Designing a minibinder against a bacterial HEPN domain protein

How does a small protein cover a surface where oily and polar groups sit side by side? That was the problem posed by this target, a bacterial HEPN domain-containing protein. Its largely helical site mixed aromatic and aliphatic side chains, which gain from being buried, with acids, bases and histidines, which need new partners when they lose their water. The structures and outcomes here were all computed rather than measured, so every effect on binding should be read as a prediction.

The target sequence was: MNEEAVRLWVQKAEDDLQAGKLLMQTENPITWIVCFHMQQCVEKYLKAFLIFHGREQPRTHNIPALVNLCAEIDPSFGQLKSRGVRELTRYAIIFRYGEEPYTPDQKETQRAIELAERTRSLVRQRLVQAGMVLEQE

The starting binder, 90 residues long, was: SLYKKVAEAFLALNKKQITEAVKEIVKQVPPEIKLGVILIGMDVKSVLYDQETSGAEISPELLGKIVKRLLKKATDEDLEKIAEIAKKNQ

The two are predicted to dock like this:
């Protein structure tokens, strides 16, 4: 396991979470970019967990697939399986079309934030339990 | 638009160059737009990660909309300076 690489991925995920939350606080936030950052946060946290356990990280934005890979190592990741997790993959794909195809409403945006925070909590808890020191930025 | 030109300038940079450009820009812009510049840097780094992972090109027009909202208090002179500094860091 490469603890320094894991810390870098955790920091990348934290940067996305911070960016999305700060964007959400702006006047008239662009909710799909908030949701994009939440997808990036979740993806990067799941990849950090896989790297910690010596797995090759797939080049994918398919969040359900990443959750399944993490659950093969630690079944508690099964708690992340939900319709909301399936929807996160969509935000990465949407960003690439050149025009936003729709604007997520407040409820959808809040669900994306909550999923990112839940994923963050689970991954950080497991890394700390394994002896990593996860500190601040 | 100048917002699109800023977006294009940032998209031409790698992650290290974005960090250096943002550091230089925030020293030279009014306080009310510094957070917007920092957020643009964070957005572009994530966009470049996605592009590297997927191989898809990212629309400067779409990023320009984000830039416009984040730098709405910037003057045209501010935007030109931001684009010029980003371009210099390429």
């Amino acid at each position: 396991m490469n603890e320094e690489a894991v810390r870098l991925w955790v920091q990348k995920a934290e940067d996305d979470l911070q960016a999305g939350k700060l964007l959400m606080q702006t006047e008239n936030p662009i909710t799909w970019i908030v949701c994009f950052h939440m997808q990036q946060c979740v993806e990067k946290y799941l990849k950090a967990f896989l790297i910690f356990h010596g797995r090759e990280q797939p080049r994918t934005h398919n969040i359900p697939a990443l959750v399944n890979l993490c659950a093969e190592i630690d079944p508690s990741f099964g708690q992340l399986k939900s319709r909301g997790v399936r929807e996160l993959t969509r935000y990465a794909i949407i960003f690439r079309y050149g025009e936003e195809p729709y604007t997520p409403d407040q409820k959808e945006t809040q669900r994306a934030i909550e999923l990112a925070e839940r994923t963050r909590s689970l991954v950080r808890q497991r890394l700390v339990q394994a002896g990593m020191v996860l500190e601040q930025e | 638009s100048l917002y699109k030109k800023v977006a294009e300038a940032f998209l031409a940079l790698n992650k290290k160059q974005i960090t250096e450009a943002v550091k230089e820009i925030v020293k030279q812009v009014p306080p009310e737009i510094k957070l917007g510049v920092i957020l643009i840097g964070m957005d572009v780094k994530s966009v470049l990660y996605d592009q590297e992972t997927s191989g898809a090109e990212i629309s400067p027009e779409l990023l320009g909309k984000i830039v416009k909202r984040l730098l709405k208090k910037a003057t045209d002179e501010d935007l030109e300076k931001i684009a010029e500094i980003a371009k210099k860091n390429q």

The binder laid its third helix along the site, from Leu39 against target Leu22 to Thr53 against target Arg59 and His61. The following loop passed target Phe95 and Arg96, and the fourth helix covered target Leu23, Ile30, Trp32 and Ile33. Each trial altered the best binder so far, which we will call the template, and was ranked against it.

The first trial, Ser59Asn in that loop, ranked far better than the start. Serine had only grazed target Gly98. Asparagine rested against target Tyr97 and Gly98, its backbone hydrogen-bonded to that of target Phe95, and binder Leu62 now reached target Ile94. The loop had probably become better seated, and this variant became the template.

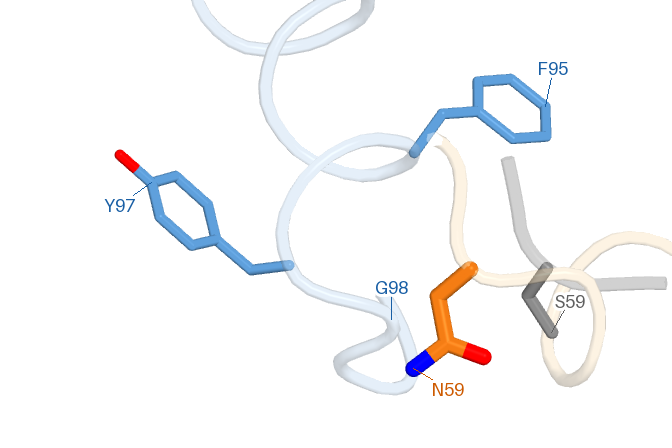
Ser59Asn beside target Phe95, Tyr97 and Gly98, with the old side chain in gray, the new one in orange and target residues in blue. In every panel, a dashed line is a polar contact in that particular model; the text counts only contacts that most of the models share.

Next came Ser46Tyr, in the middle of the third helix, and it ranked far worse. The serine had hydrogen-bonded to target Asp16 while lying against target Phe36. With tyrosine, the binder could not be placed reliably on the target, which suggested that a large ring did not fit where a small hydroxyl had served.

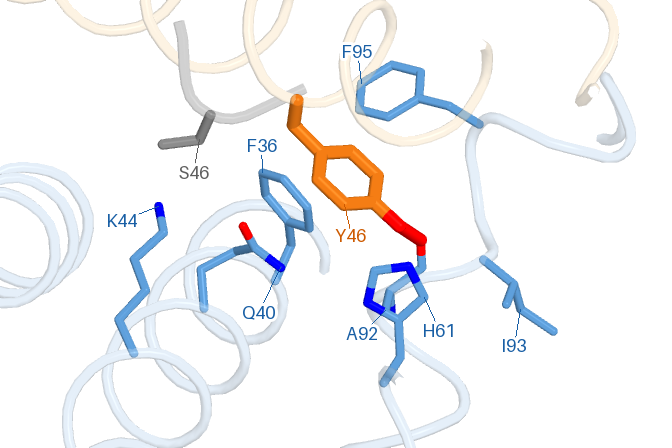
Ser46Tyr, with target residues including Phe36, Gln40, Lys44 and His61.

Leu35Gln, earlier in the same helix, also ranked far worse. Leucine had merely brushed target Thr26, whereas glutamine lay against target Leu23 and Ile30, and the binder as a whole sat differently. An amide is a poor partner for hydrocarbon, which may explain why the new contacts did not help.

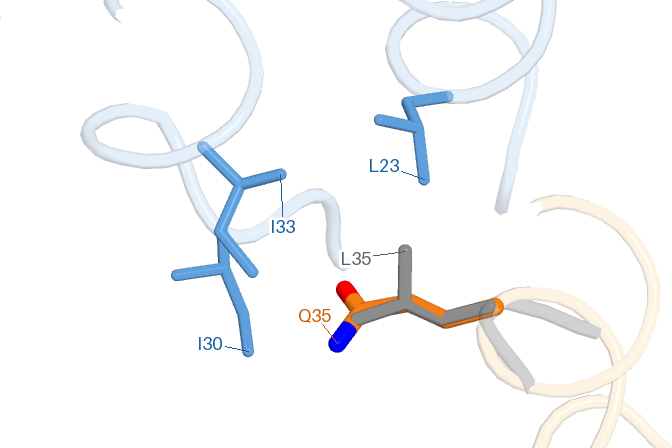
Leu35Gln near target Leu23, Ile30 and Ile33, with the old binder laid onto the new pose.

Shortening an acid near the end of the third helix, Glu52Asp, gave a design that ranked far worse. Both residues made a backbone hydrogen bond with target Arg59, so the local contacts did not explain the drop. Farther away, binder Asn59 lost its backbone bond to target Phe95, though that need not have been the cause.

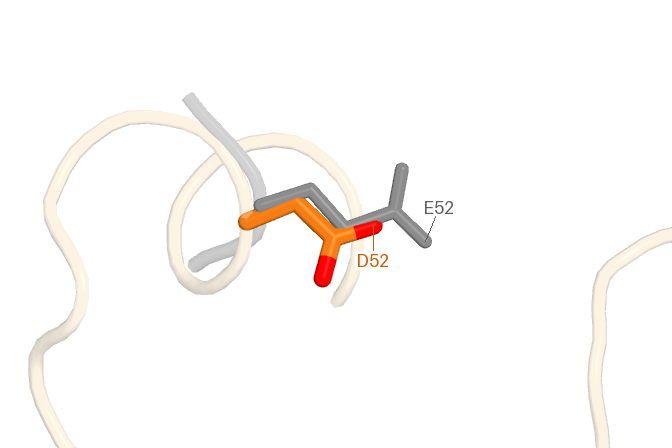
Glu52Asp, with no target residue close enough to be drawn.

The fifth trial, Ser46Ala, ranked worse. Alanine still touched target Phe36 and also met target Gln40, but it could not hydrogen-bond to target Asp16, and binder Leu62 came away from target Ile94. Since alanine is small and favors helices, the missing hydroxyl was the likely cost.

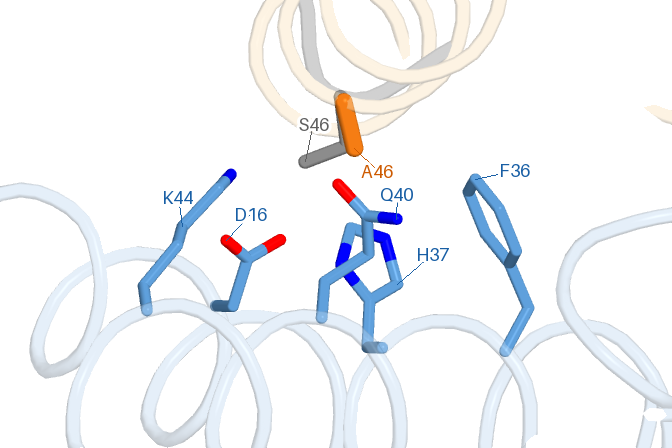
Ser46Ala among target Asp16, Phe36, His37, Gln40 and Lys44.

With Ser46Asn, the binder ranked far worse. Serine's contacts with target Asp16 and Phe36 gave way to a complex too uncertain to interpret. Asparagine can donate hydrogen bonds too, so polarity alone was apparently not enough, and the size and reach of the donor seemed to matter.

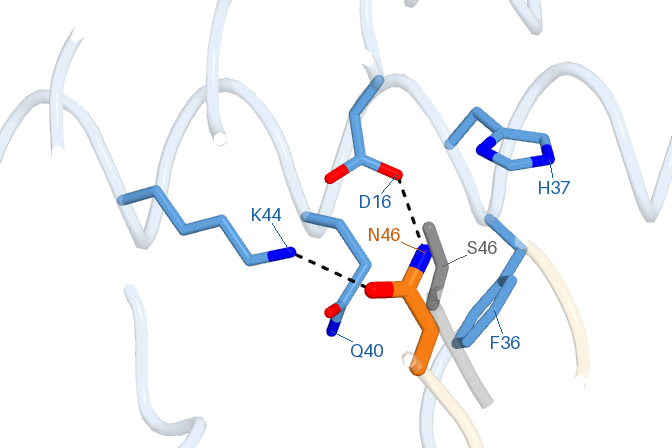
Ser46Asn with target Asp16, Phe36, His37, Gln40 and Lys44.

Lys15Gly, in the second helix, ranked about the same and was not kept. Lysine had sat near the like charge of target Lys12, while glycine made no lasting contact. Binder Asn59 again lost its backbone bond to target Phe95, this time without a net penalty, which cautioned against blaming that bond alone for the Glu52Asp result.

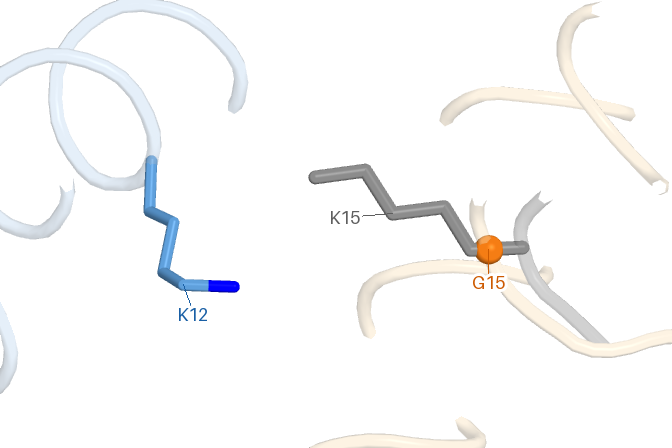
Lys15Gly and target Lys12.

The eighth trial combined Asp43Ser with Ser46His, and the pair ranked far worse. In the template, Asp43 had leaned on target Ile33 and hydrogen-bonded to target His37, a helical turn from the bond between binder Ser46 and target Asp16. The variant had no dependable placement. Histidine fitted the pattern of poorly tolerated bulk at position 46, but the two effects could not be separated.

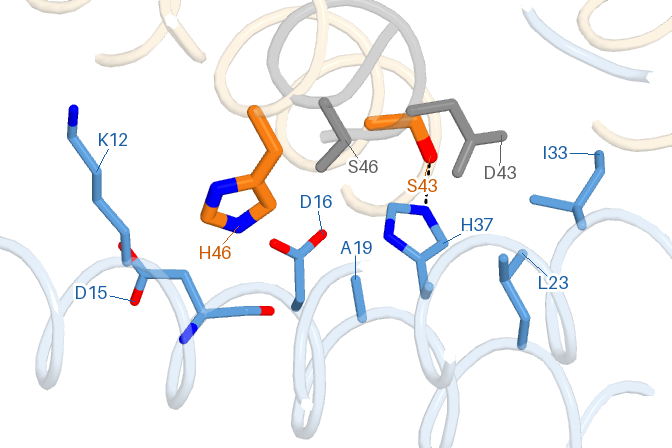
Asp43Ser and Ser46His, with target residues including Asp16, Ile33 and His37.

Another pair, Asn59His in the loop and Ile66Leu in the fourth helix, ranked worse. Histidine kept contact with target Gly98 but lost target Tyr97 and the backbone bond to target Phe95. Leucine stayed on target Ile33 while trading target Trp32 and Phe95 for Ile30. Binder Thr53 also exchanged its contacts with target Arg59 and His61 for a hydrogen bond to that histidine. Neither substitution could be singled out.

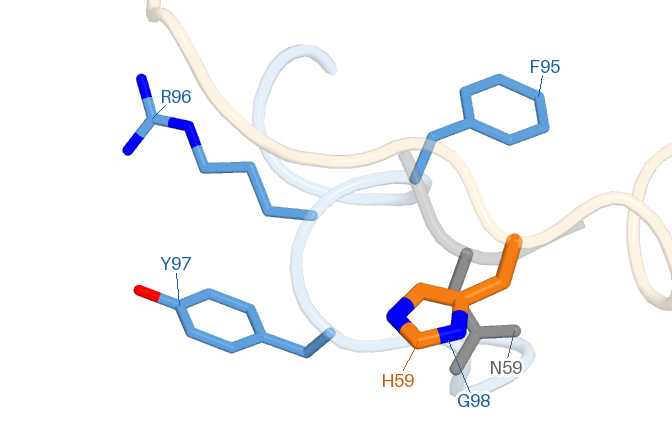
Asn59His beside target Phe95, Arg96, Tyr97 and Gly98.

The tenth trial joined Asp50Ala with Asn59Ser, and it ranked better. Aspartate, in the third helix, had touched and hydrogen-bonded to target His61, whereas alanine settled against target Phe36. The restored serine again only skimmed target Gly98. Binder Thr53 no longer nestled against target Arg59 and His61, and binder Ala56 left target Arg96.

This became the template. Notice that it differed from the start only by Asp50Ala, so its advantage over the start belonged to alanine. Plausibly, a methyl group beside an aromatic ring was easier to bury than a carboxylate, even at the price of a hydrogen bond.

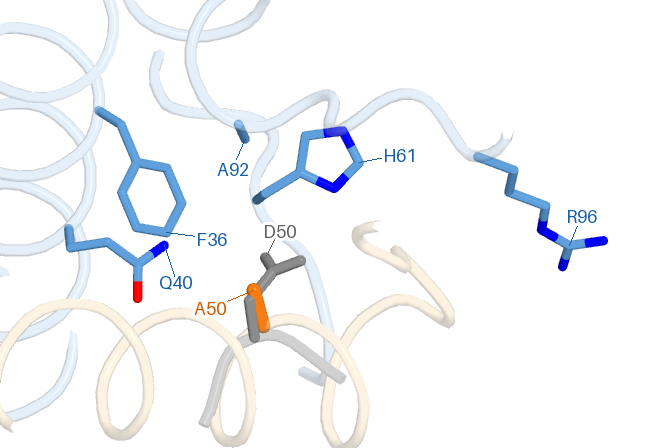
Asp50Ala among target Phe36, Gln40, His61, Ala92 and Arg96.

On this new template, Asp43Ala together with Leu70Glu ranked far worse. Aspartate had engaged target Ile33 and His37, and leucine, in the fourth helix, had covered target Leu23. No trustworthy arrangement emerged once both were replaced, and this trial alone could not divide the blame.

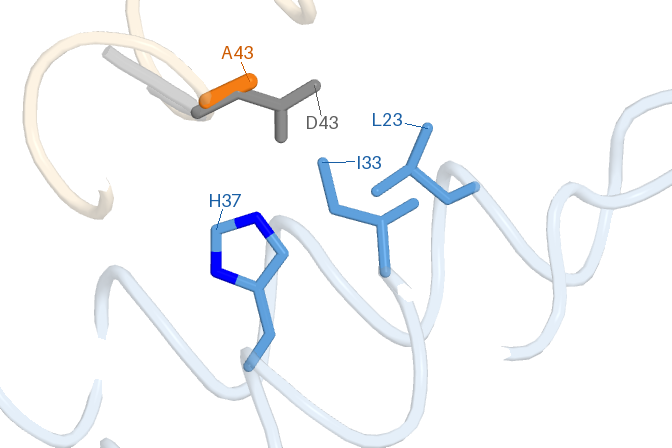
Asp43Ala near target Leu23, Ile33 and His37, with the variant laid onto the earlier design's pose.

Leu39Phe ranked far worse as well. Leucine had fitted against target Leu22 and Leu23, and with phenylalanine the binder's position became uncertain. Both side chains are hydrophobic, so the trouble was probably shape, with a broad, rigid ring replacing a smaller branched chain.

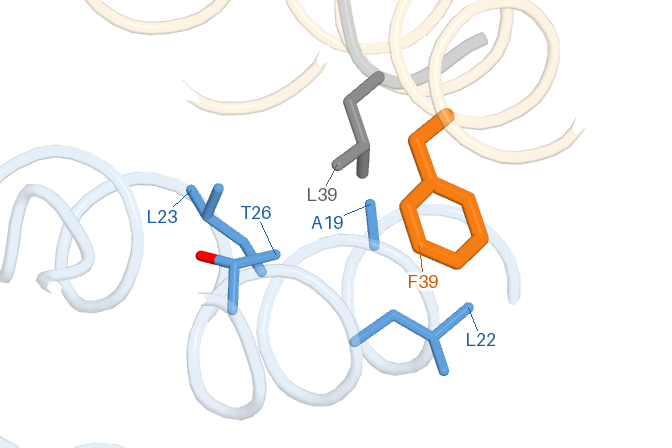
Leu39Phe facing target Ala19, Leu22, Leu23 and Thr26.

Tried by itself, Leu70Glu ranked far worse. The leucine's contact with target Leu23 was again replaced by an ill-defined complex, presumably because a charge was costly on this oily patch. Glutamate was thus sufficient for a large drop, leaving the effect of Asp43Ala in the earlier pair unknown.

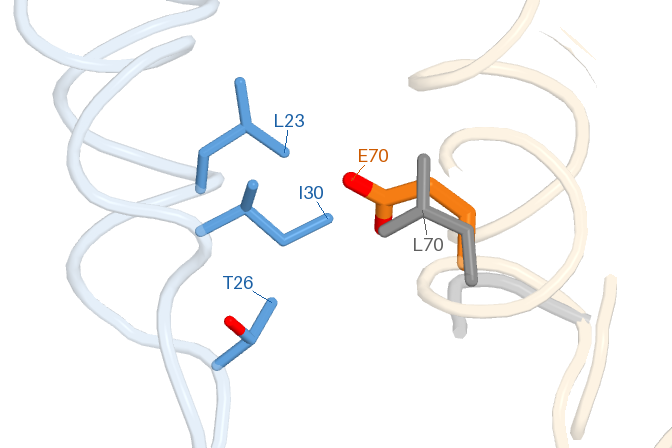
Leu70Glu near target Leu23, Thr26 and Ile30, with the variant laid onto the earlier design's pose.

Back in the loop, Ser59Trp produced a variant that ranked far worse. Where serine had scarcely reached target Gly98, tryptophan lay against it and hydrogen-bonded to its backbone, and binder Ile66 gained target Ile33. These added contacts did not account for the result. Asparagine had helped here on an earlier template, so perhaps the loop could accept a modest amide but not a bulky indole.

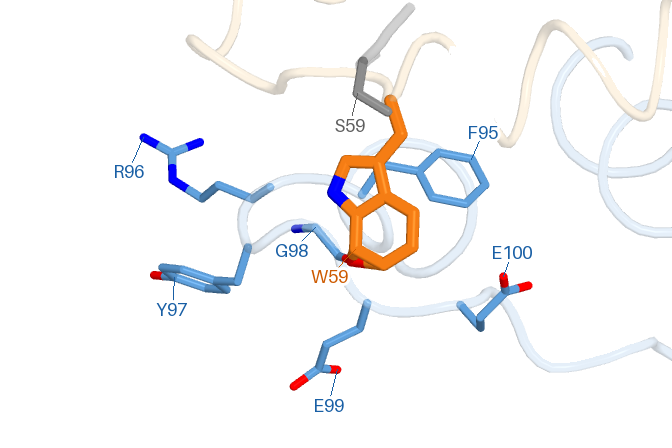
Ser59Trp alongside the target stretch from Phe95 to Glu100.

In the fifteenth trial, Val47Tyr ranked far worse. Tyrosine retained valine's contact with target Phe36 and extended to target Phe95, while binder Ile66 picked up target Ile33. However, binder Asp43 parted from target Ile33, and binder Leu70 from target Leu23. The larger side chain may have won its extra reach by unseating both helices.

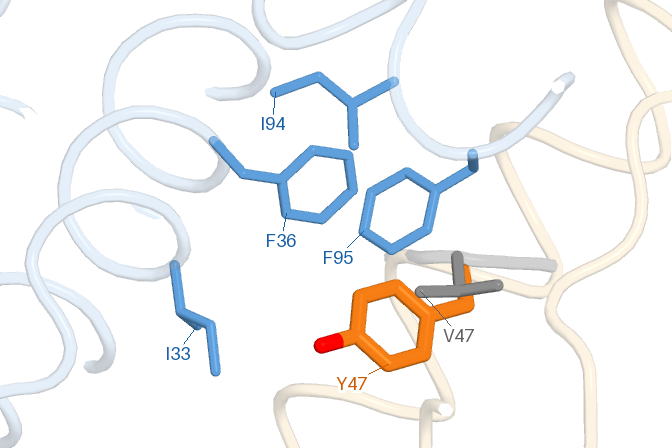
Val47Tyr with target Ile33, Phe36, Ile94 and Phe95.

An aromatic ring in the fourth helix, Ile66Phe, likewise ranked far worse. Isoleucine had touched target Ile30 and Trp32, whereas phenylalanine touched target Ile30 and Ile33. Binder Ala56 regained target Arg96, but binder Asp43 again lost target Ile33 and binder Leu70 lost target Leu23. Extra bulk seemed once more to disturb the neighboring fit.

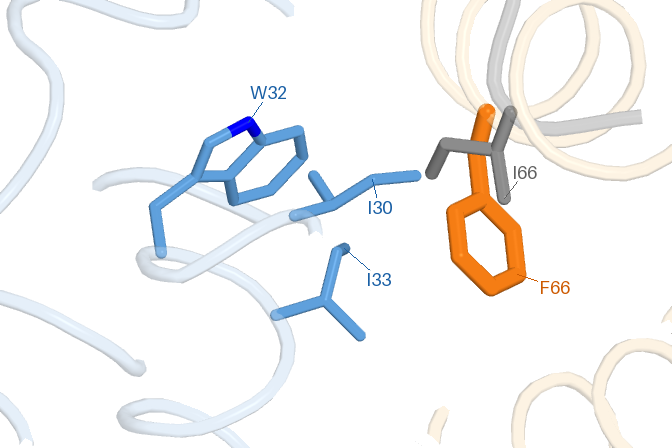
Ile66Phe against target Ile30, Trp32 and Ile33.

When Tyr49Trp exchanged one aromatic for another in the third helix, the design ranked far worse. Tyrosine had lain against target Trp9, Gln40 and Lys44 and hydrogen-bonded to target Glu43 and Lys47. Tryptophan met target Trp9, Lys12 and Lys44 but made neither bond. Although binder Thr53 gained target Trp9, binder Ser46 and Ala50 left target Phe36, and binder Leu70 left target Leu23. The site appeared to need tyrosine's particular combination of a ring and a hydroxyl tip.

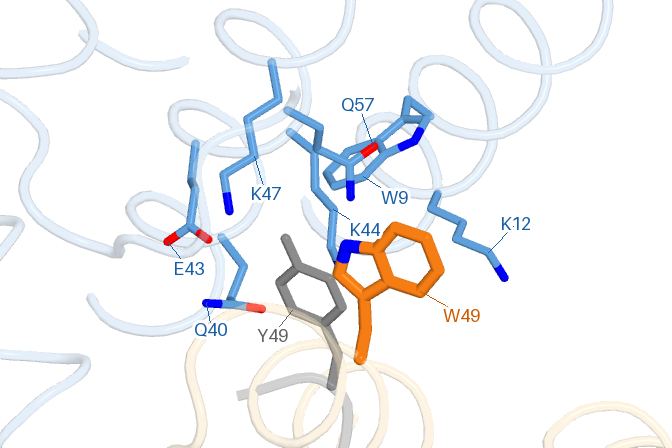
Tyr49Trp, with target residues including Trp9, Lys12, Glu43, Lys44 and Lys47.

Ser46Ala came up again, now on the template carrying Ala50, and ranked far worse. Alanine preserved the contact with target Phe36 but gave up the hydrogen bond to target Asp16. A penalty in both backgrounds, larger this time, strengthened the case for the serine hydroxyl.

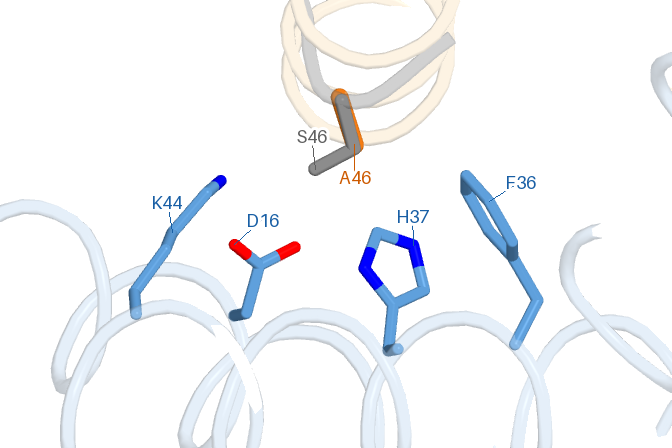
Ser46Ala beside target Asp16, Phe36, His37 and Lys44.

Asp43Phe, in the third helix, ranked better and was kept. Aspartate had touched target Ile33 and hydrogen-bonded to target His37. Phenylalanine gave up that bond and nestled among target Trp32, Ile33 and Phe36. Around it, binder Leu39 gained target Ala19, binder Ile66 gained target Ile33, and binder Leu70 moved from target Leu23 to Ile30. The ring probably suited this largely nonpolar hollow better than a charge had.

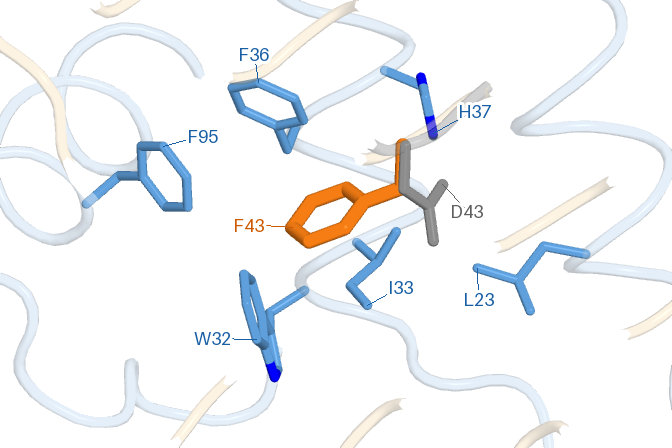
Asp43Phe among target Leu23, Trp32, Ile33, Phe36, His37 and Phe95.

That variant was the best of the series. It differed from the start by Asp43Phe and Asp50Ala, ranked far better than the start, and had a confidently predicted interface.

Its sequence was: SLYKKVAEAFLALNKKQITEAVKEIVKQVPPEIKLGVILIGMFVKSVLYAQETSGAEISPELLGKIVKRLLKKATDEDLEKIAEIAKKNQ

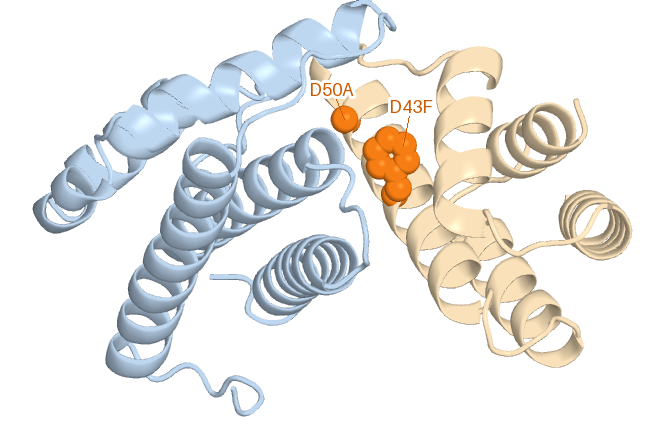
The whole final complex, with the target in pale blue, the binder in pale orange and the side chains changed by Asp43Phe and Asp50Ala as orange spheres.

So what did this target want from a binder? The predictions favored a mostly nonpolar face on the third helix, sized position by position. Binder Leu39 lay over target Ala19, Leu22 and Leu23, an aromatic ring at binder position 43 met target Trp32, Ile33 and Phe36, and the binder's compact Val47 and Ala50 joined it around that same Phe36. Within this face, the predictions favored precisely placed hydroxyls: binder Ser46 for target Asp16, and binder Tyr49 for target Glu43 and Lys47. On the fourth helix, they favored aliphatic Ile66 and Leu70 over the patch formed by target Ile30, Trp32 and Ile33.

The predictions disfavored acids at binder positions 43, 50 and 70, glutamine at 35, shortening Glu52, and every replacement tried for Ser46 or Tyr49. Loop position 59 was best left as serine or asparagine. Aromatic bulk ranked far worse at binder positions 39, 46, 47, 59 and 66, sometimes despite new contacts, so predicted binding favored a large ring only where the target seemed to have room for it.